Target, a peptidoglycan-binding domain-containing protein from Streptomyces: TPTPTPPAADPDGPGTLREGATGPEVTELQERLLRIPDVYRDGSTSGRYDPALTAAVARFQLWYGIRGDETGVYGNDTRLALESRTAPVVD

Starting nanobody: DVQLQESGGGLVQAGGSLRLSCAASGSISDFEITGWWRQAPGKEREFVARIMNGGGTLLADSVKGRFTISIDSAENTLALQMNRLKPEDTAVYYCFALDDRLYWGQGTQVTVSS

Computed backbone of the complex, before any changes:
């Protein structure tokens, strides 16, 4: 029986975020994505990794050619690419 | 509510060709980005290709020069033409479509025998 969705855990290491995650790490992701043109449409800083955030992460990955992480999952490759394109988030 | 359905999978000898299609319950042309992933038994999922609504394409290095991705507006399908197939291309191929949400198909098996 095929698995229609990606595996629950990303083997790339700790700090991987996916739909269902909550917390300040998700808020930081949201804040960084809002700084990339046209990636996180109608986005928020809710701290909840909802389907809209999944779409935004996927759009970032697919537009910028990030192929090392599962589409829609914020893993190490996506984090490095996003952080390189945005200034650190500070209080 | 979008549903995606792949077709065109099957068994083929190495060196052969297959053409996969992905149909959407709505119009495939309305999606901003559509594409393909694959997963071989016991391996992590692997990006294959994607095409943007404007026609821009990106293919994985492992399939460049052998696979072509396109949208067939007349048939309302996303297509993946796979040429010079290798046993390493054996996998379940999943289509995806992105607009305000990310949608996945159920997958179609491609098996390449040596």
């Amino acid at each position: 029986t095929p698995t229609p969705t990606p595996p629950a855990a990303d083997p790339d290491g700790p700090g991987t975020l996916r739909e269902g995650a909550t917390g300040p790490e998700v808020t930081e992701l949201q804040e960084r994505l809002l700084r990339i043109p046209d990636v996180y449409r109608d986005g928020s800083t809710s701290g909840r990794y909802d389907p809209a955030l999944t779409a935004a992460v996927a759009r970032f990955q697919l537009w910028y050619g990030i192929r090392g992480d599962e589409t829609g999952v914020y893993g190490n490759d996506t984090r490095l690419a996003l952080e390189s394109r945005t200034a650190p988030v500070v209080d | 509510d979008v549903q995606l359905q792949e077709s065109g999978g099957g068994l083929v000898q190495a060196g052969g060709s297959l053409r996969l299609s992905c149909a959407a319950s709505g119009s495939i042309s309305d999606f901003e980005i559509t594409g393909w992933w694959r997963q071989a038994p016991g391996k992590e999922r692997e990006f294959v290709a994607r095409i943007m609504n404007g026609g821009g394409t990106l293919l994985a290095d492992s399939v460049k020069g052998r696979f072509t991705i396109s949208i067939d507006s007349a048939e309302n399908t996303l297509a993946l033409q796979m040429n010079r197939l290798k046993p390493e291309d054996t996998a379940v191929y999943y289509c995806f479509a992105l607009d305000d949400r990310l949608y996945w198909g159920q997958g179609t098996q491609v098996t390449v025998s040596s």

The site combines helical target residues P51, A52, T54, A55, A58, R59, L62 and W63 with target loop residues R41, R67, T71 and G72. Numbering is sequential along each chain, not an antibody scheme, and residues belong to the binder unless assigned to the target. Every structure here is predicted, and every outcome is computed from its interface rather than measured. Each design modifies the template, the best sequence so far.

## Design 1

Problem: In CDR1, I33 rests against target L62 and W63. What does I33E do?

Solution: It scores far below the template, with no reliable pose. Placing a charge against these hydrophobic side chains is probably costly.

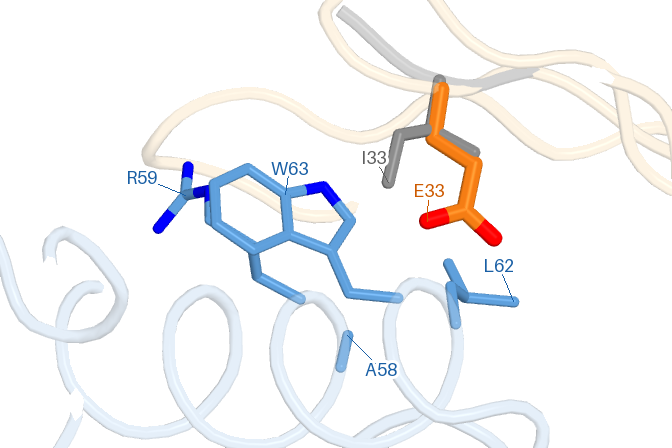
I33E overlaid on the template's pose, with the old side chain gray, the new one orange, and target A58, R59, L62 and W63 blue. Dashes in these pictures mark polar contacts in a single prediction; the description keeps to bonds found in a majority of the models.

## Design 2

Problem: R50 in CDR2 touches target L62 and hydrogen-bonds to its backbone. In CDR3, L98 meets target A55, A58 and R59, while L102 meets target A58 and T71. How do R50Y, L98I and L102I fare together?

Solution: The result is a far poorer predicted binder, without a dependable placement. This comparison alone cannot assign blame.

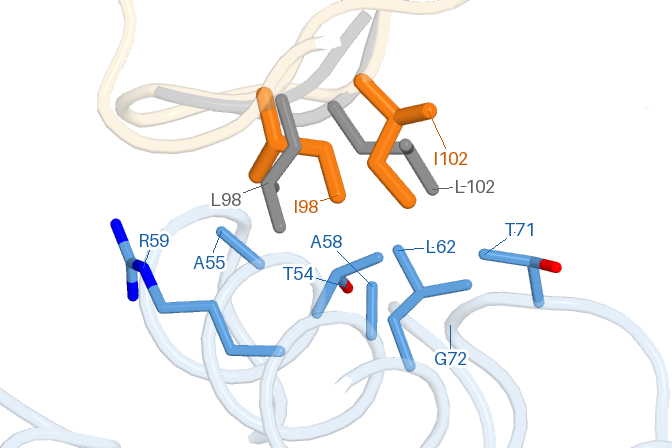
L98I and L102I near target A55, A58, R59 and T71.

## Design 3

Problem: R50 contacts target L62, and L98 lies against target A55, A58 and R59. What about R50Y and L98I alone?

Solution: This design scores above the template and replaces it. Y50 lies against target L62 and W63, and framework F47 gains target L62, while I98 only grazes the helix. I33 loses target L62, and the contacts of W37 and R45 with target E70 diminish, costing a salt bridge. Aromatic packing may outweigh these losses, though neither substitution is isolated. Design 2 differs only by L102I, which implicates that substitution in its decline.

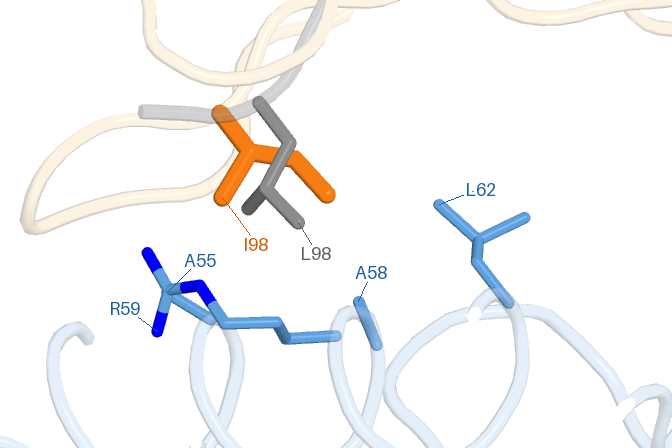
L98I beside target A55, A58, R59 and L62.

## Design 4

Problem: I33 now touches target R59 and W63. How does I33V compare?

Solution: Valine makes a much poorer predicted binder, with an uncertain pose. It stays hydrophobic but is one carbon smaller, suggesting that isoleucine's reach matters.

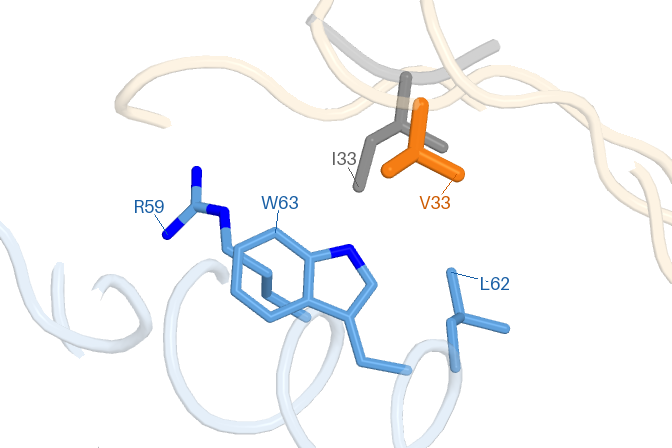
I33V beside target R59, L62 and W63.

## Design 5

Problem: Y50 contacts target L62 and W63, I98 grazes the helix, and L102 meets target T54 and T71. What follows from Y50R, I98R and L102A?

Solution: The combination scores far below the template and finds no convincing pose. Lost packing and a positive charge near target R59 are plausible causes that cannot be separated.

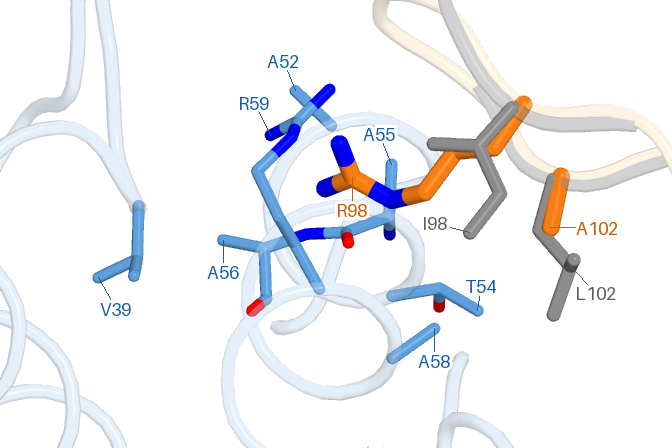
I98R and L102A overlaid on the template's pose, near target T54, A55, A58 and R59.

## Design 6

Problem: I98 lightly brushes target A55, A58, R59 and L62, as D100 does target P51, A52 and A55. What do I98F and D100K do?

Solution: They give a far poorer predicted binder that cannot be placed reliably. The ring may crowd the helix, or the charge reversal may disturb CDR3.

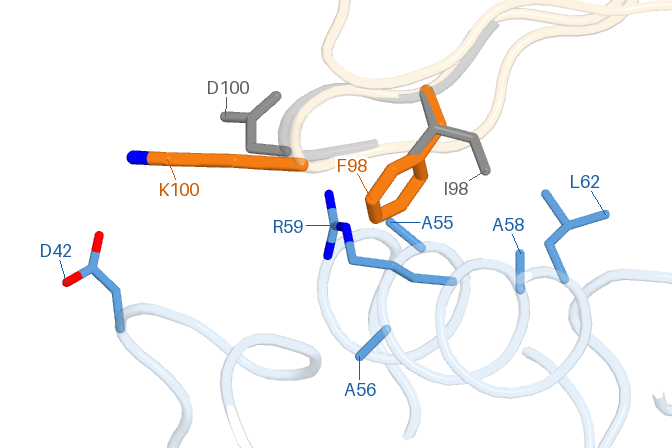
I98F and D100K overlaid on the template's pose, near target D42, A55, A58 and R59.

## Design 7

Problem: E32 in CDR1 forms salt bridges with target R41 and R59 and lies against target R59 and W63. How does E32A fare?

Solution: It falls far below the template, leaving no trustworthy pose. Alanine cannot pair with the target arginines, so an electrostatic anchor is probably lost.

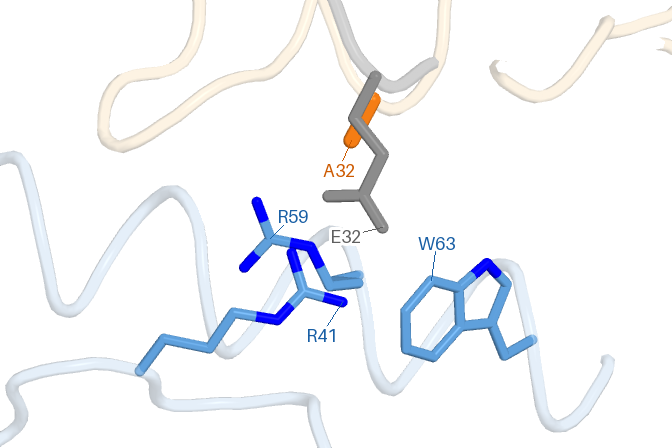
E32A overlaid on the template's pose, near target R41, R59 and W63.

## Design 8

Problem: M52 in CDR2 leans on target W63. What does M52Q change?

Solution: This is a better predicted binder and becomes the template. Q52 keeps the packing and adds a hydrogen bond to target W63, while L102 regains target A58. Glutamine likely suits the spot by offering a polar tip at a similar length.

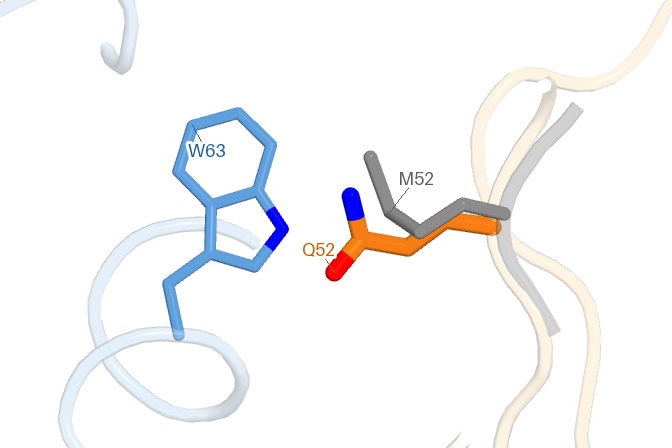
M52Q beside target W63.

## Design 9

Problem: L102 sits against target T54, A58 and T71. What happens with L102I alone?

Solution: The design scores far below the template, with no dependable pose, echoing design 2. The two residues are the same size, so branching next to the backbone probably fits badly here.

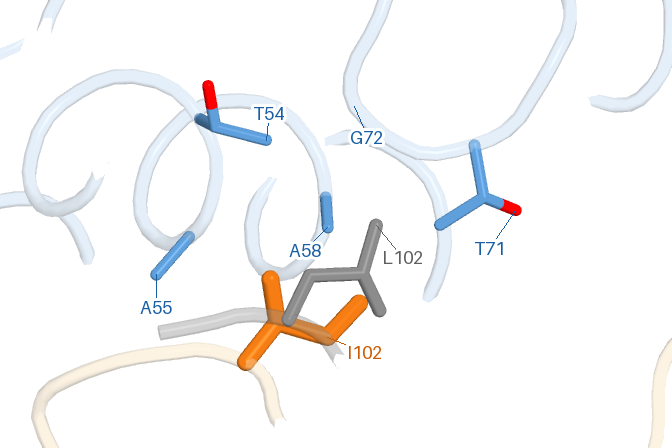
L102I among target T54, A58, T71 and G72.

## Design 10

Problem: Q52 touches and hydrogen-bonds to target W63, and I98 now rests on target A58. How do Q52V and I98W compare?

Solution: Together they make a much poorer predicted binder whose placement is unresolved. Valine's side chain cannot hydrogen-bond, and tryptophan may be too bulky beside the helix. Either could be responsible.

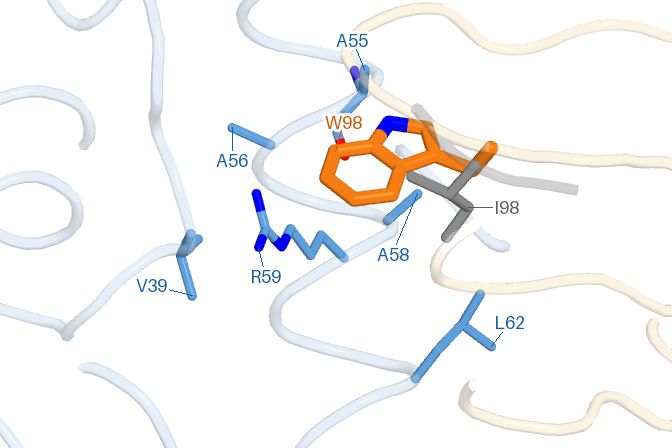
I98W near target A55, A58, R59 and L62.

## Design 11

Problem: E32 pairs with target R41 and R59, while Y50 touches target L62. What do E32Q and Y50F do?

Solution: The pair scores far below the template. Q32 hydrogen-bonds to target R59 but forms no salt bridges, and F50 contacts target L62 and W63. Q52 loses its packing against target W63, and L102 loses target T54 and A58. The missing charge is the likelier cause, given E32A, although Y50F may contribute.

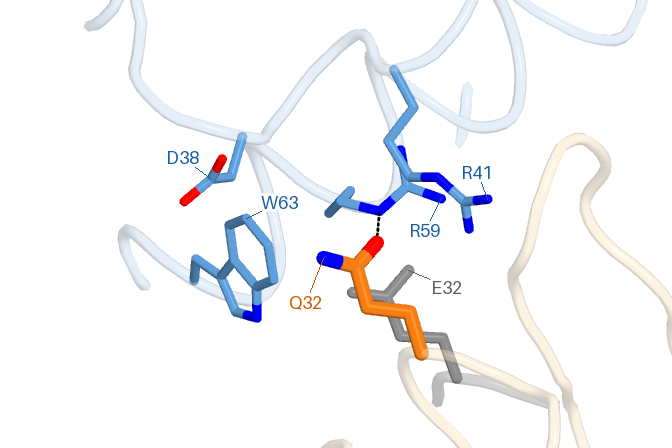
E32Q near target D38, R41, R59 and W63.

## Design 12

Problem: I33 contacts target R59, L62 and W63 in this template. How does I33L fare?

Solution: Leucine yields a far poorer predicted binder, with no reliable pose. Alongside I33E and I33V, this suggests that the position needs isoleucine's particular shape as well as its hydrophobicity.

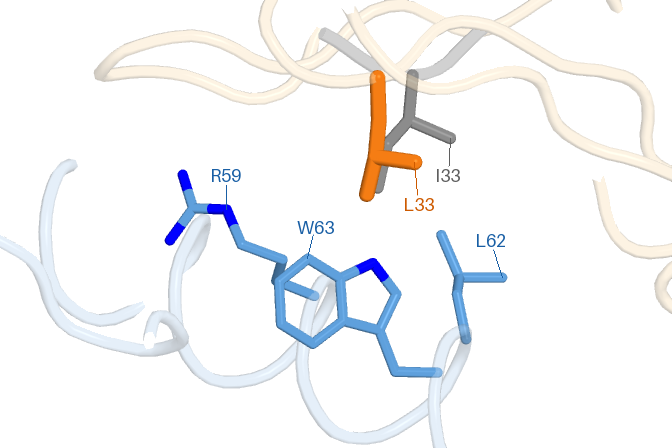
I33L beside target R59, L62 and W63.

## Design 13

Problem: G54 in CDR2 makes no lasting contact. In CDR3, F96 touches target L62, and D100 skims target P51, A52 and A55. What follows from G54D, F96A and D100N?

Solution: The design scores above the template, and all three substitutions carry forward. Neither D54 nor A96 holds a contact, and N100 skims the same residues. Framework W37 gains target L62, perhaps using room vacated by F96. However, Q52 loses packing against target W63, and I98 and L102 lose theirs against target A58. The contacts do not clearly explain the gain, and no single substitution can be credited.

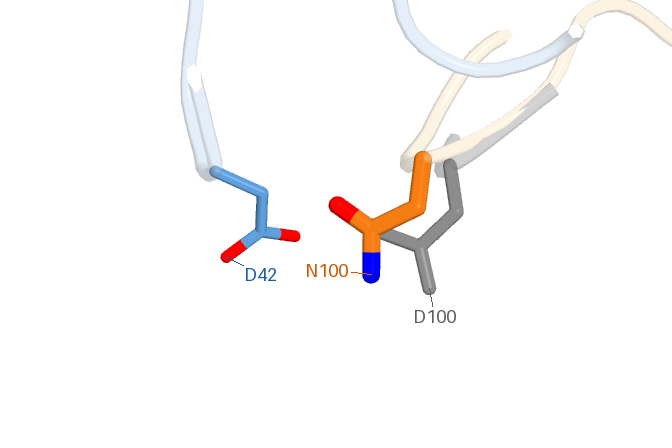
D100N with target D42.

## Design 14

Problem: I33 meets target L62 and W63, Y50 meets target L62, and R101 in CDR3 rests on target P51. What about I33E, Y50F and R101K?

Solution: This is a much poorer predicted binder. E33 gains a salt bridge to target R59 but leaves target L62, and F50 touches target L62 and W63. K101 only grazes target P51 and A55, and Q52 loses its hydrogen bond. The new charge pair apparently cannot offset the losses, and design 1 makes I33E a suspect.

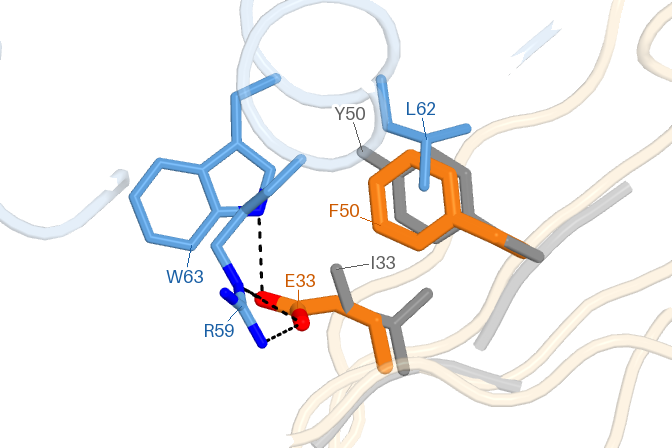
I33E and Y50F beside target R59, L62 and W63.

## Design 15

Problem: Y50 touches target L62, and Q52 hydrogen-bonds to target W63. What happens when Y50R and Q52M restore the starting residues?

Solution: The reversion scores far below the template and lacks a convincing pose. This fits a role for the ring, the amide or both.

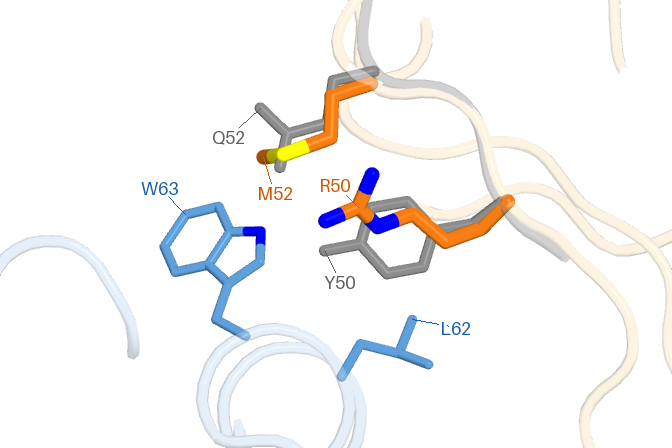
Y50R and Q52M overlaid on the template's pose, beside target L62 and W63.

## Design 16

Problem: Y50 rests on target L62, while I98 brushes target A55, A58, R59 and L62. How do Y50M and I98P fare?

Solution: A far poorer predicted binder results, with its placement uncertain. Methionine gives up the flat ring, and proline may distort CDR3, but their effects are not separated.

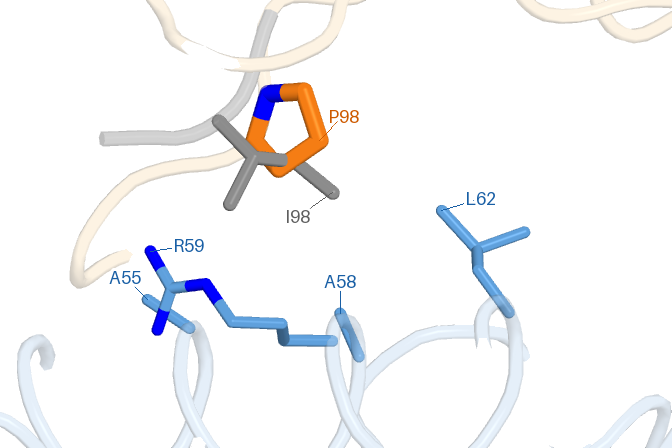
I98P overlaid on the template's pose, near target A55, A58, R59 and L62.

## Design 17

Problem: Y50 contacts target L62, and the backbone of D99 in CDR3 hydrogen-bonds to target R59. What do Y50W and D99N do?

Solution: They score far below the template. W50 touches target L62 and W63, and N99 keeps the backbone bond, but F47 loses target L62. The larger ring may displace F47, or removing a negative charge near target R59 may be costly.

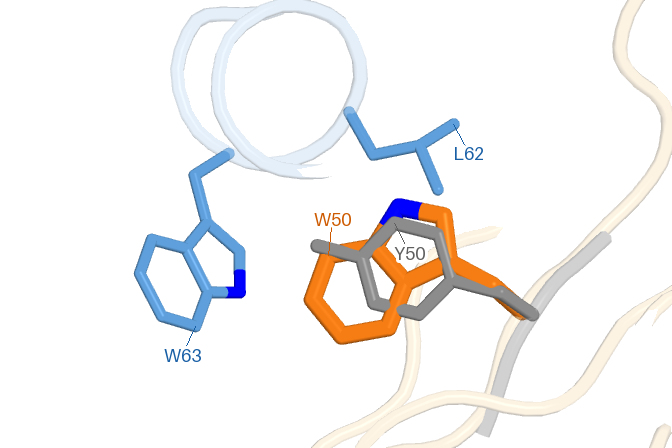
Y50W beside target L62 and W63.

## What the predictions favor

Design 13 is the best overall, carrying R50Y, M52Q, G54D, F96A, L98I and D100N. It is a far better predicted binder than the start, although its interface is modelled with only moderate confidence.

Final sequence: DVQLQESGGGLVQAGGSLRLSCAASGSISDFEITGWWRQAPGKEREFVAYIQNDGGTLLADSVKGRFTISIDSAENTLALQMNRLKPEDTAVYYCAAIDNRLYWGQGTQVTVSS

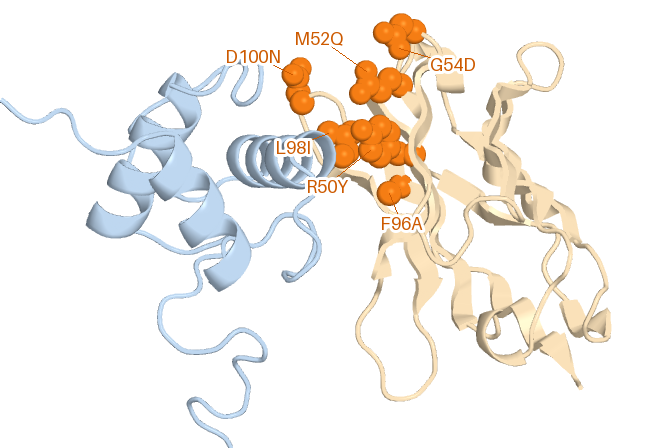
The whole final complex, with the target pale blue, the binder pale orange and side chains that differ from the start as orange spheres.

The predictions favor a negative charge at binder position 32, facing target R41 and R59, beside closely fitted hydrophobic cover for target L62 and W63. I33, W37, F47 and Y50 supply that cover, and glutamine at 52 adds a hydrogen bond. Leucine at 102 joins W37 and W104 around target T71, while the D99 backbone and R101 hold the target helix.

They disfavor removing the charge at 32, adding one at 33, and even conservative swaps at 33 or 102. Replacing Y50, or putting an aromatic residue, arginine or proline at 98, also looks unfavorable, though that evidence comes only from combined substitutions.